The target is the endoribonuclease YbeY from Acidothermus cellulolyticus: MTVEIANESGVDVDELRLLDLARYVLDRMRIHPLAELSILLVDEGEMAVLHERWMDEPGPTDVLSFPMDELRPGRLDVEIDPDAEPAVLGDVVLCPAVAKQQARHAGHSTQDELELLTVHGILHLLGYDHAEEDAEREMFALQSELLTAWRADRRIAGRPGRKR

The starting design is a 63-residue minibinder: SEIERELRAFLRRFERQFRRRARRFLRKNSDPEAFALFVYLFGLRFRRSLKRLLRRLEERFSR

Folding the sequences together gives this model.
């Protein structure tokens, strides 16, 4: 299994749906099928520790990305060489408690917010950033396109509502 | 026992994964604090995976 998820947050989350989304994003971005990605769900306390250690900022945040391999947009197709070692993208760390607060303000479910943050975190591991307005616009446009397409595909392929 | 066999296989798999990823991390980053963060994150995955395995084993062989 190339995409793994661990929920240490104490909040019930549709983990299988997040895994499916992550695999969809990696496939659409033409990432090697054996590339490795980890998704971690943590509580506010653990996120605050990570946020301070990684960004030197206090308090929890909604998502952090910890890249392992250095990747760049536009060079991702080179990762499909079958003789090359598959990439290790790194970790996307989510805090469902923070996402829940943000989802209430945005008027959608906690799960919807976690899905948005998952795509956002993966794009960061792939080398996208939003340091400048043009890069930000490109990244958010791609994020929206991927999420919208995935949700549309799953609505068409499956029954309305949650599949059980 | 079958339970003991499954636990050993689980531990061997995680040990191999840790060694591989740690070597890869250390090739690119020698900062001890960054490595400690890497180990911390790996530990969170390990704990959750172990809890899931133990629950599956309990359900299969106990109830």
């Amino acid at each position: 299994m190339t995409v793994e998820i661990a929920n240490e947050s104490g909040v019930d989350v549709d983990e299988l749906r997040l895994l499916d989304l992550a695999r969809y994003v990696l496939d659409r971005m033409r990432i090697h099928p054996l590339a490795e990605l980890s998704i971690l769900l943590v509580d506010e306390g653990e996120m605050a520790v990570l946020h301070e250690r990684w960004m030197d900022e206090p308090g929890p945040t909604d998502v952090l990305s910890f890249p392992m391999d250095e990747l760049r947009p536009g060079r991702l197709d080179v990762e499909i060489d079958p003789d090359a070692e598959p990439a290790v993208l790194g970790d996307v760390v989510l805090c469902p408690a923070v996402a829940k607060q943000q989802a209430r303000h945005a008027g959608h479910s906690t799960q919807d917010e976690l899905e948005l943050l998952t795509v956002h975190g993966i794009l960061h591991l792939l080398g996208y950033d939003h340091a400048e307005e043009d890069a930000e616009r490109e990244m958010f446009a791609l994020q929206s396109e991927l999420l919208t397409a995935w949700r549309a595909d799953r609505r068409i392929a499956g029954r309305p509502g949650r599949k059980r | 026992s079958e339970i003991e066999r499954e636990l050993r296989a689980f531990l061997r798999r995680f040990e191999r994964q840790f060694r591989r990823r740690a070597r890869r991390f250390l090739r690119k980053n020698s900062d001890p604090e960054a490595f400690a963060l890497f180990v911390y994150l790996f530990g969170l995955r390990f704990r959750r995976s172990l809890k899931r395995l133990l629950r599956r084993l309990e359900e299969r062989f106990s109830r």

The site spans target strands carrying Ala6, Leu40 and Phe66, a helix carrying Leu50 and Trp54, and nearby loops. Many of its residues are acidic, including Glu4, Glu8, Glu36, Glu46, Asp69, Glu85 and Asp91. The binder meets it with two helices. All structures and outcomes here are a model's predictions, plausible but untested by experiment.

Each variant mutates the baseline, the best binder so far, and is compared with it.

What happens with R20V in helix 1 and R45E in helix 2?

Prediction: The variant ranks lower. In the starting design, Arg20 forms a salt bridge with target Glu36, while Arg45 hydrogen-bonds to target Ser38 and rests on Leu40. The model cannot place the variant with confidence. Removing two positive charges and adding a negative one probably suits this acidic surface poorly.

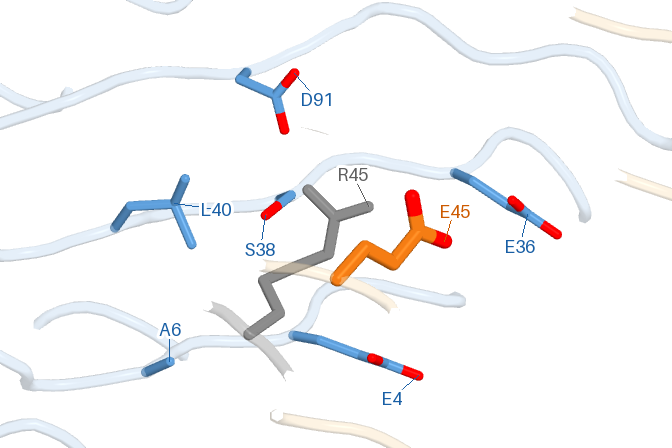
R45E near target Ser38, Leu40 and Asp91, with the old side chain gray, the new one orange and target residues blue. Only one of the repeated predictions is pictured each time, with dashes for its possible hydrogen bonds; the discussion ignores those that don't recur across predictions.

How do L41I, R48L and S49L, all in helix 2, fare?

Prediction: By the model, this variant is far more likely to bind. Leu48 gives up the arginine's salt bridge to target Glu15 and hydrogen bond to the Asn7 backbone, and lies against Glu8 and Leu40. Leu49 reaches target Ala6, where serine had no stable partner. Ile41 keeps target Phe66 and Asp91 but leaves Leu50. Better nonpolar coverage of the strands may explain the gain, though no single mutation can be credited. All three enter the baseline.

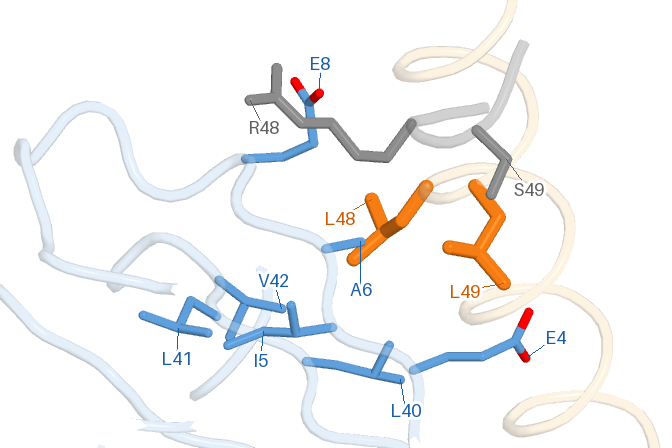
R48L and S49L beside target Ala6, Glu8 and Leu40.

What about R21W in helix 1 with R52I in helix 2?

Prediction: The ranking hardly moves, and the baseline stays. Trp21 settles on target Met68, giving up the arginine's contacts with Glu36 and Val88. Ile52 trades a hydrogen bond to the target's Ile5 backbone for contact with Ala6. Binder Arg16 replaces Arg20 as a partner for target Glu36, so gains and losses may cancel.

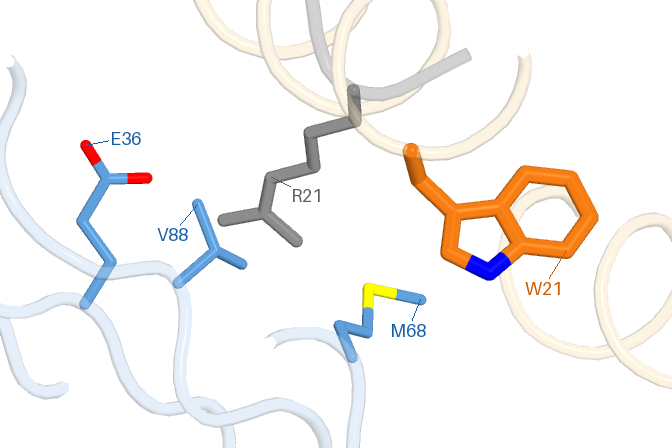
R21W among target Glu36, Met68 and Val88.

How does helix 2 respond to L44I and R45T?

Prediction: The variant ranks far lower. Leu44 touches target Leu40, Val42 and Glu46, whereas Ile44 meets Glu46 and Leu50. In the baseline, Arg45 lies across target Ser38 and Leu40 and pairs with Asp91; the short threonine only grazes them. Both mutations seem to loosen the hold on the strands.

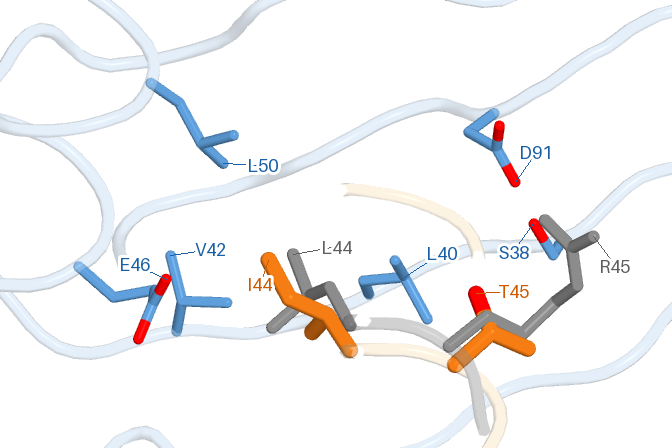
L44I and R45T near target Leu40, Val42, Glu46 and Asp91.

What follows from F25I in helix 1 and I41T in helix 2?

Prediction: There is no clear change, so neither is kept. Ile25 touches target Met68, as phenylalanine does. Thr41 retains target Phe66 but loses Asp91, and binder Arg45 switches from target Asp91 to Glu4. Both positions appear to tolerate a smaller side chain.

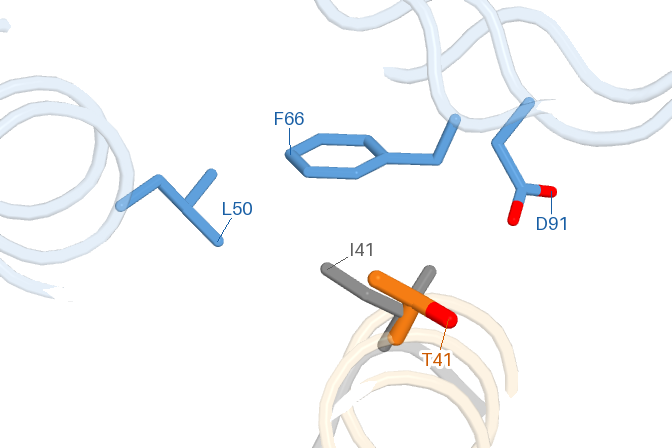
I41T near target Phe66 and Asp91.

Where do R20K in helix 1 and R55Q in helix 2 leave the design?

Prediction: The model finds it much less likely to bind. Lys20 keeps the charge but not the arginine's salt bridge to target Glu36, and neutral Gln55 loses the bridge to target Glu8. A new pairing of binder Arg52 with target Glu15 apparently cannot compensate. Arginine's longer reach may matter at position 20, but the two losses cannot be separated.

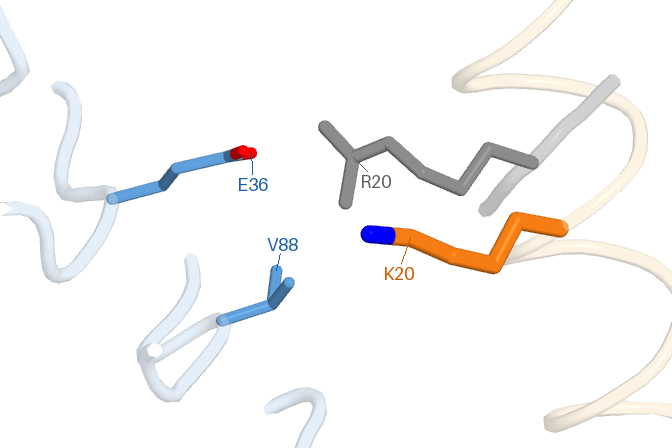
R20K beside target Glu36 and Val88.

Suppose R13K in helix 1 joins I41F and L44I in helix 2. What results?

Prediction: The ranking falls sharply. Lys13 preserves the salt bridge to target Glu4. Phe41 adds target Leu40, Leu50 and Val93 to the isoleucine's partners, while Ile44 again leaves Leu40 and Val42. The ring may crowd the interface, or isoleucine, which branches close to the backbone, may fit poorly at 44. Extra contacts do not guarantee a better design.

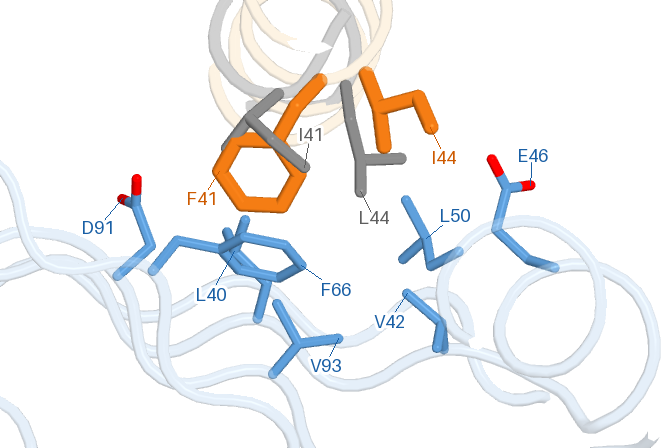
I41F and L44I among target Leu40, Val42, Leu50, Phe66 and Val93.

What is the effect of Q17M in helix 1 with R45H in helix 2?

Prediction: Binding is less likely, according to the model. Gln17 only brushes target Glu36, and Met17 has no lasting partner. His45 stays on target Ser38 and Leu40 and hydrogen-bonds to Glu4, but lacks the salt bridge to Asp91. Histidine is shorter than arginine and mostly uncharged, which may account for the drop.

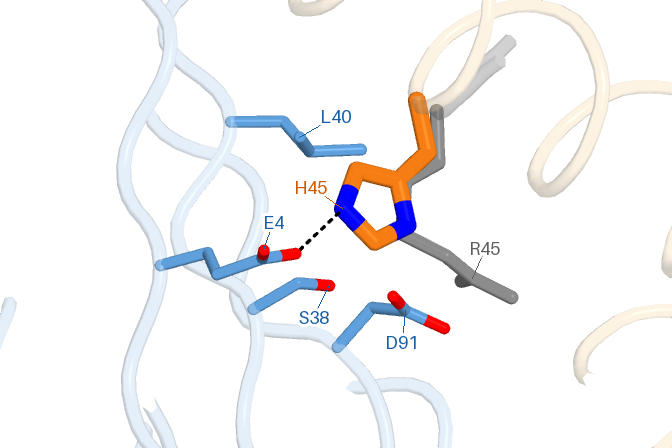
R45H near target Glu4, Ser38, Leu40 and Asp91.

How do R24N in helix 1 and R47V in helix 2 compare with the baseline?

Prediction: They rank far below it. Arg24 bridges target Asp69 and Glu85 and hydrogen-bonds to the Pro86 backbone, while Arg47 pairs with target Glu46. Neither short, neutral replacement holds a contact, so each helix probably loses an electrostatic anchor.

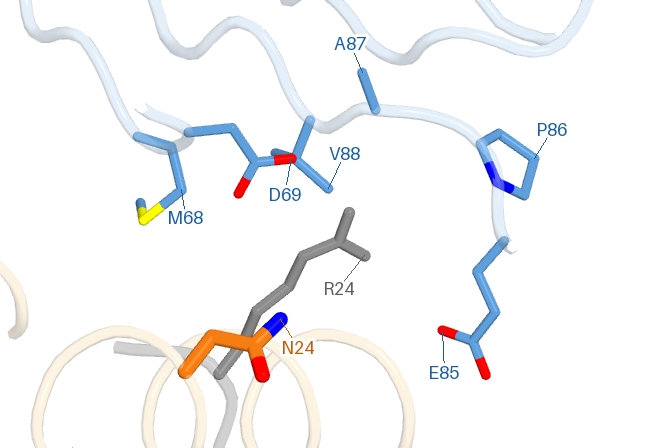
R24N facing target Asp69, Glu85 and Pro86.

What if R21E in helix 1 is combined with R45E in helix 2?

Prediction: The modelled chance of binding drops steeply, and no reliable placement emerges. In the baseline, these arginines pair with target Glu36 and Asp91, respectively. Glutamates would face those acids with like charge, making repulsion a likely cause.

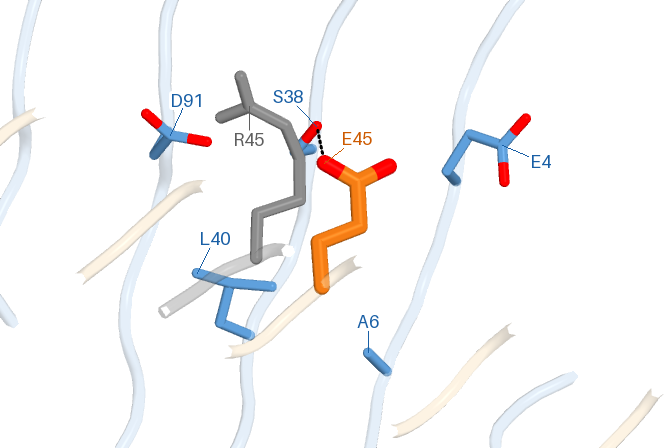
R45E near target Glu4, Leu40 and Asp91.

What do F25L in helix 1 and L37M in helix 2 do?

Prediction: The variant ranks higher, and both mutations are carried forward. Leu25 still touches target Met68, and Met37 keeps the leucine's partners, target Trp54 and Phe66. Elsewhere, binder Tyr40 gains target Trp54, and binder Arg45 adds a salt bridge to target Glu4. Flexible methionine may fit the aromatic rings better, but the unchanged partners leave the cause unclear.

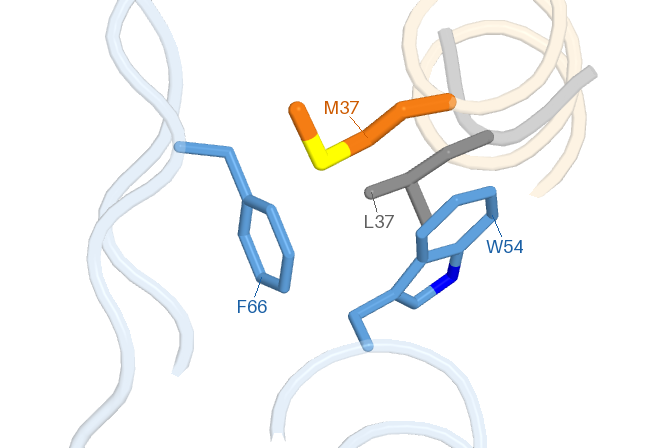
L37M beside target Trp54 and Phe66.

How does the design fare with L48P and L49F in helix 2?

Prediction: It is much less likely to bind in the model. The binder shifts, with Pro48 touching target Ala6, Asn7 and Glu8 but not Leu40, and Phe49 losing Ala6. Binder Arg45 also leaves target Ser38 and Leu40. Proline lacks the backbone NH needed for helical hydrogen bonding and may distort this stretch.

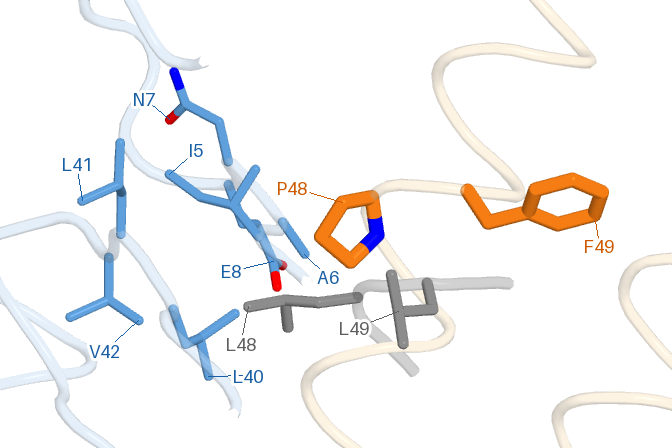
L48P and L49F near target Ala6, Asn7, Glu8 and Leu40.

What comes of R45Q, R47P and K51R, all in helix 2?

Prediction: The variant ranks much lower, and its position on the target is uncertain. Gln45 cannot reproduce the arginine's salt bridges to target Glu4 and Asp91. Pro47 removes the partner of target Glu46 and may bend the helix. These seem likelier causes than the conservative swap at Lys51, which lies against target Glu8 in the baseline.

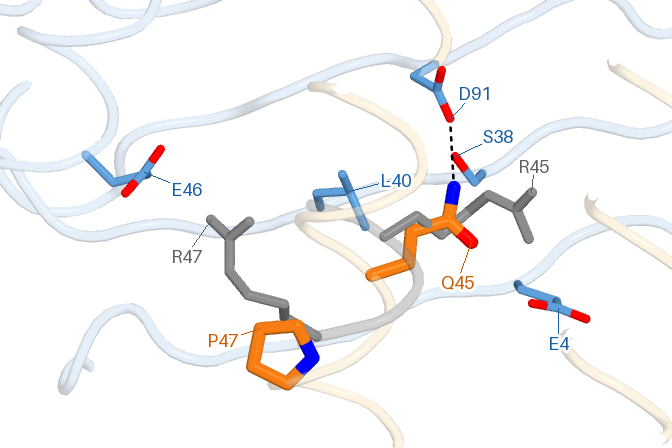
R45Q and R47P near target Glu4, Glu46 and Asp91.

What happens with Q17D in helix 1 and R52K in helix 2?

Prediction: The model judges binding more likely, and both mutations join the baseline. Lys52 keeps the arginine's hydrogen bond to the target's Ile5 backbone, and binder Leu44 gains contact with target Val42. Yet Asp17 puts a negative charge near target Glu36, which glutamine only brushed. That is normally unfavorable, so the contacts do not readily explain the improvement.

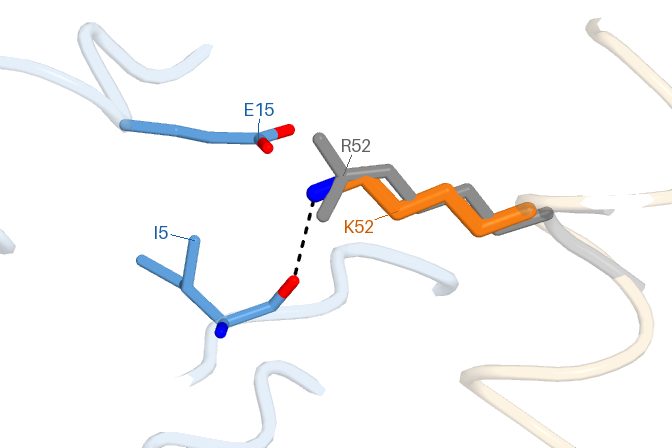
R52K near target Ile5 and Glu15.

How do R24I in helix 1 and L44N in helix 2 perform?

Prediction: The ranking drops a long way, with no trustworthy model of the complex. Isoleucine cannot replace the polar bonds of Arg24 to target Asp69, Glu85 and Pro86. Polar asparagine seems ill suited to the place of Leu44 among target Leu40, Val42, Glu46 and Leu50. Either could be responsible.

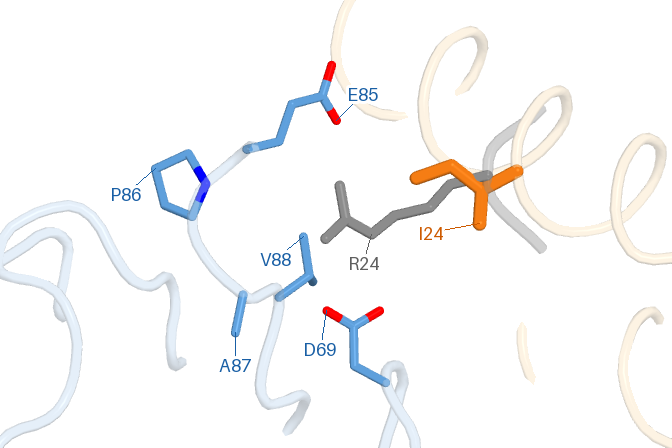
R24I near target Asp69, Glu85 and Pro86, with the variant overlaid on the baseline's pose.

What about R13K in helix 1 with K51A in helix 2?

Prediction: The variant ranks about level, and the baseline is retained. Lys13 maintains the salt bridge to target Glu4, and Ala51 touches target Glu8 as lysine does. This suggests that R13K was not the main problem when combined with I41F and L44I.

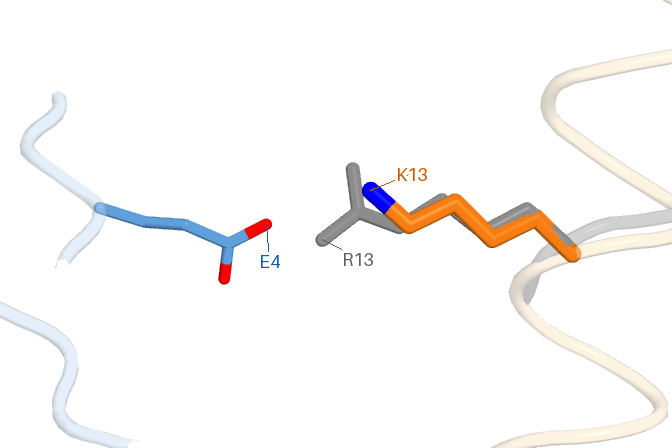
R13K beside target Glu4.

What is the effect of E33R, Y40E and R56E in helix 2?

Prediction: Binding looks about as likely as before, so none is adopted. Arg33 stays on target Trp54 but exchanges the glutamate's salt bridge to Arg53 for a backbone hydrogen bond. Glu40 keeps the tyrosine's partners, target Leu50 and Trp54, and pairs with Arg53, perhaps compensating. Position 56 has no stable target contact either way.

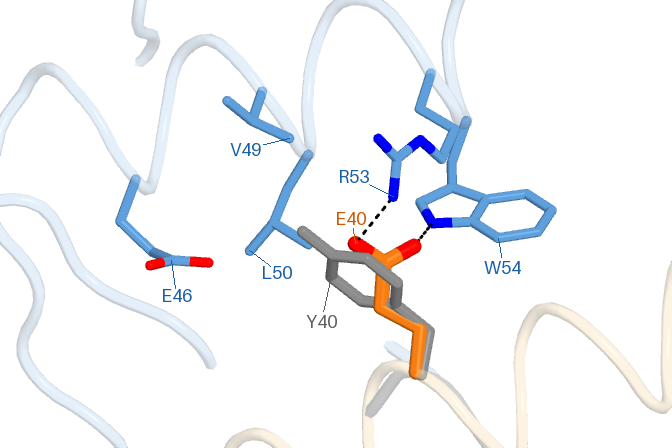
Y40E near target Leu50, Arg53 and Trp54.

The best design overall carries Q17D, F25L, L37M, L41I, R48L, S49L and R52K. It ranks far above the start, and its interface is predicted with confidence: SEIERELRAFLRRFERDFRRRARRLLRKNSDPEAFAMFVYIFGLRFRLLLKKLLRRLEERFSR

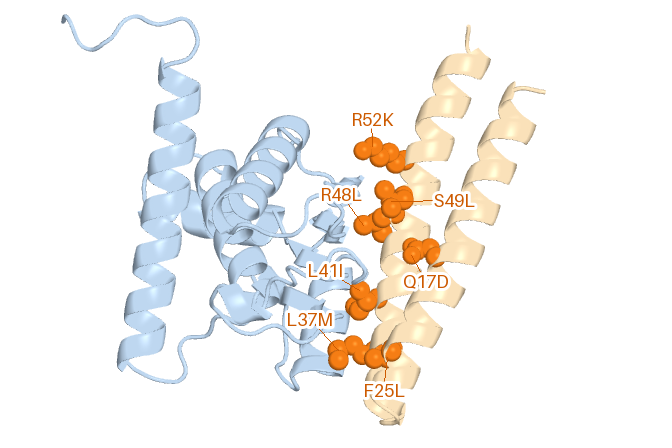
The final complex, with the target pale blue, the binder pale orange and side chains that differ from the start as orange spheres.

The predictions favor a nonpolar strip along binder helix 2: Met37 on target Trp54 and Phe66, a modest side chain such as Ile41 on Phe66, and leucines at 44, 48 and 49 over target Val42, Leu40 and Ala6. Around it they favor arginines, at binder position 20 for target Glu36, 24 for Asp69 and Glu85, 45 for Glu4 and Asp91, 47 for Glu46, and 55 for Glu8. Every variant replacing binder Arg45 or Leu44 ranks lower, although mutations always come in groups, so individual roles remain inferences.

Binder positions 13, 25, 40, 51 and 52 appear more forgiving. The predictions argue against prolines in helix 2, isoleucine or asparagine at 44, and possibly a large ring at 41. They also disfavor shortening or reversing the charge of those arginines, while allowing acidic residues at 17 and near the target's basic Arg53.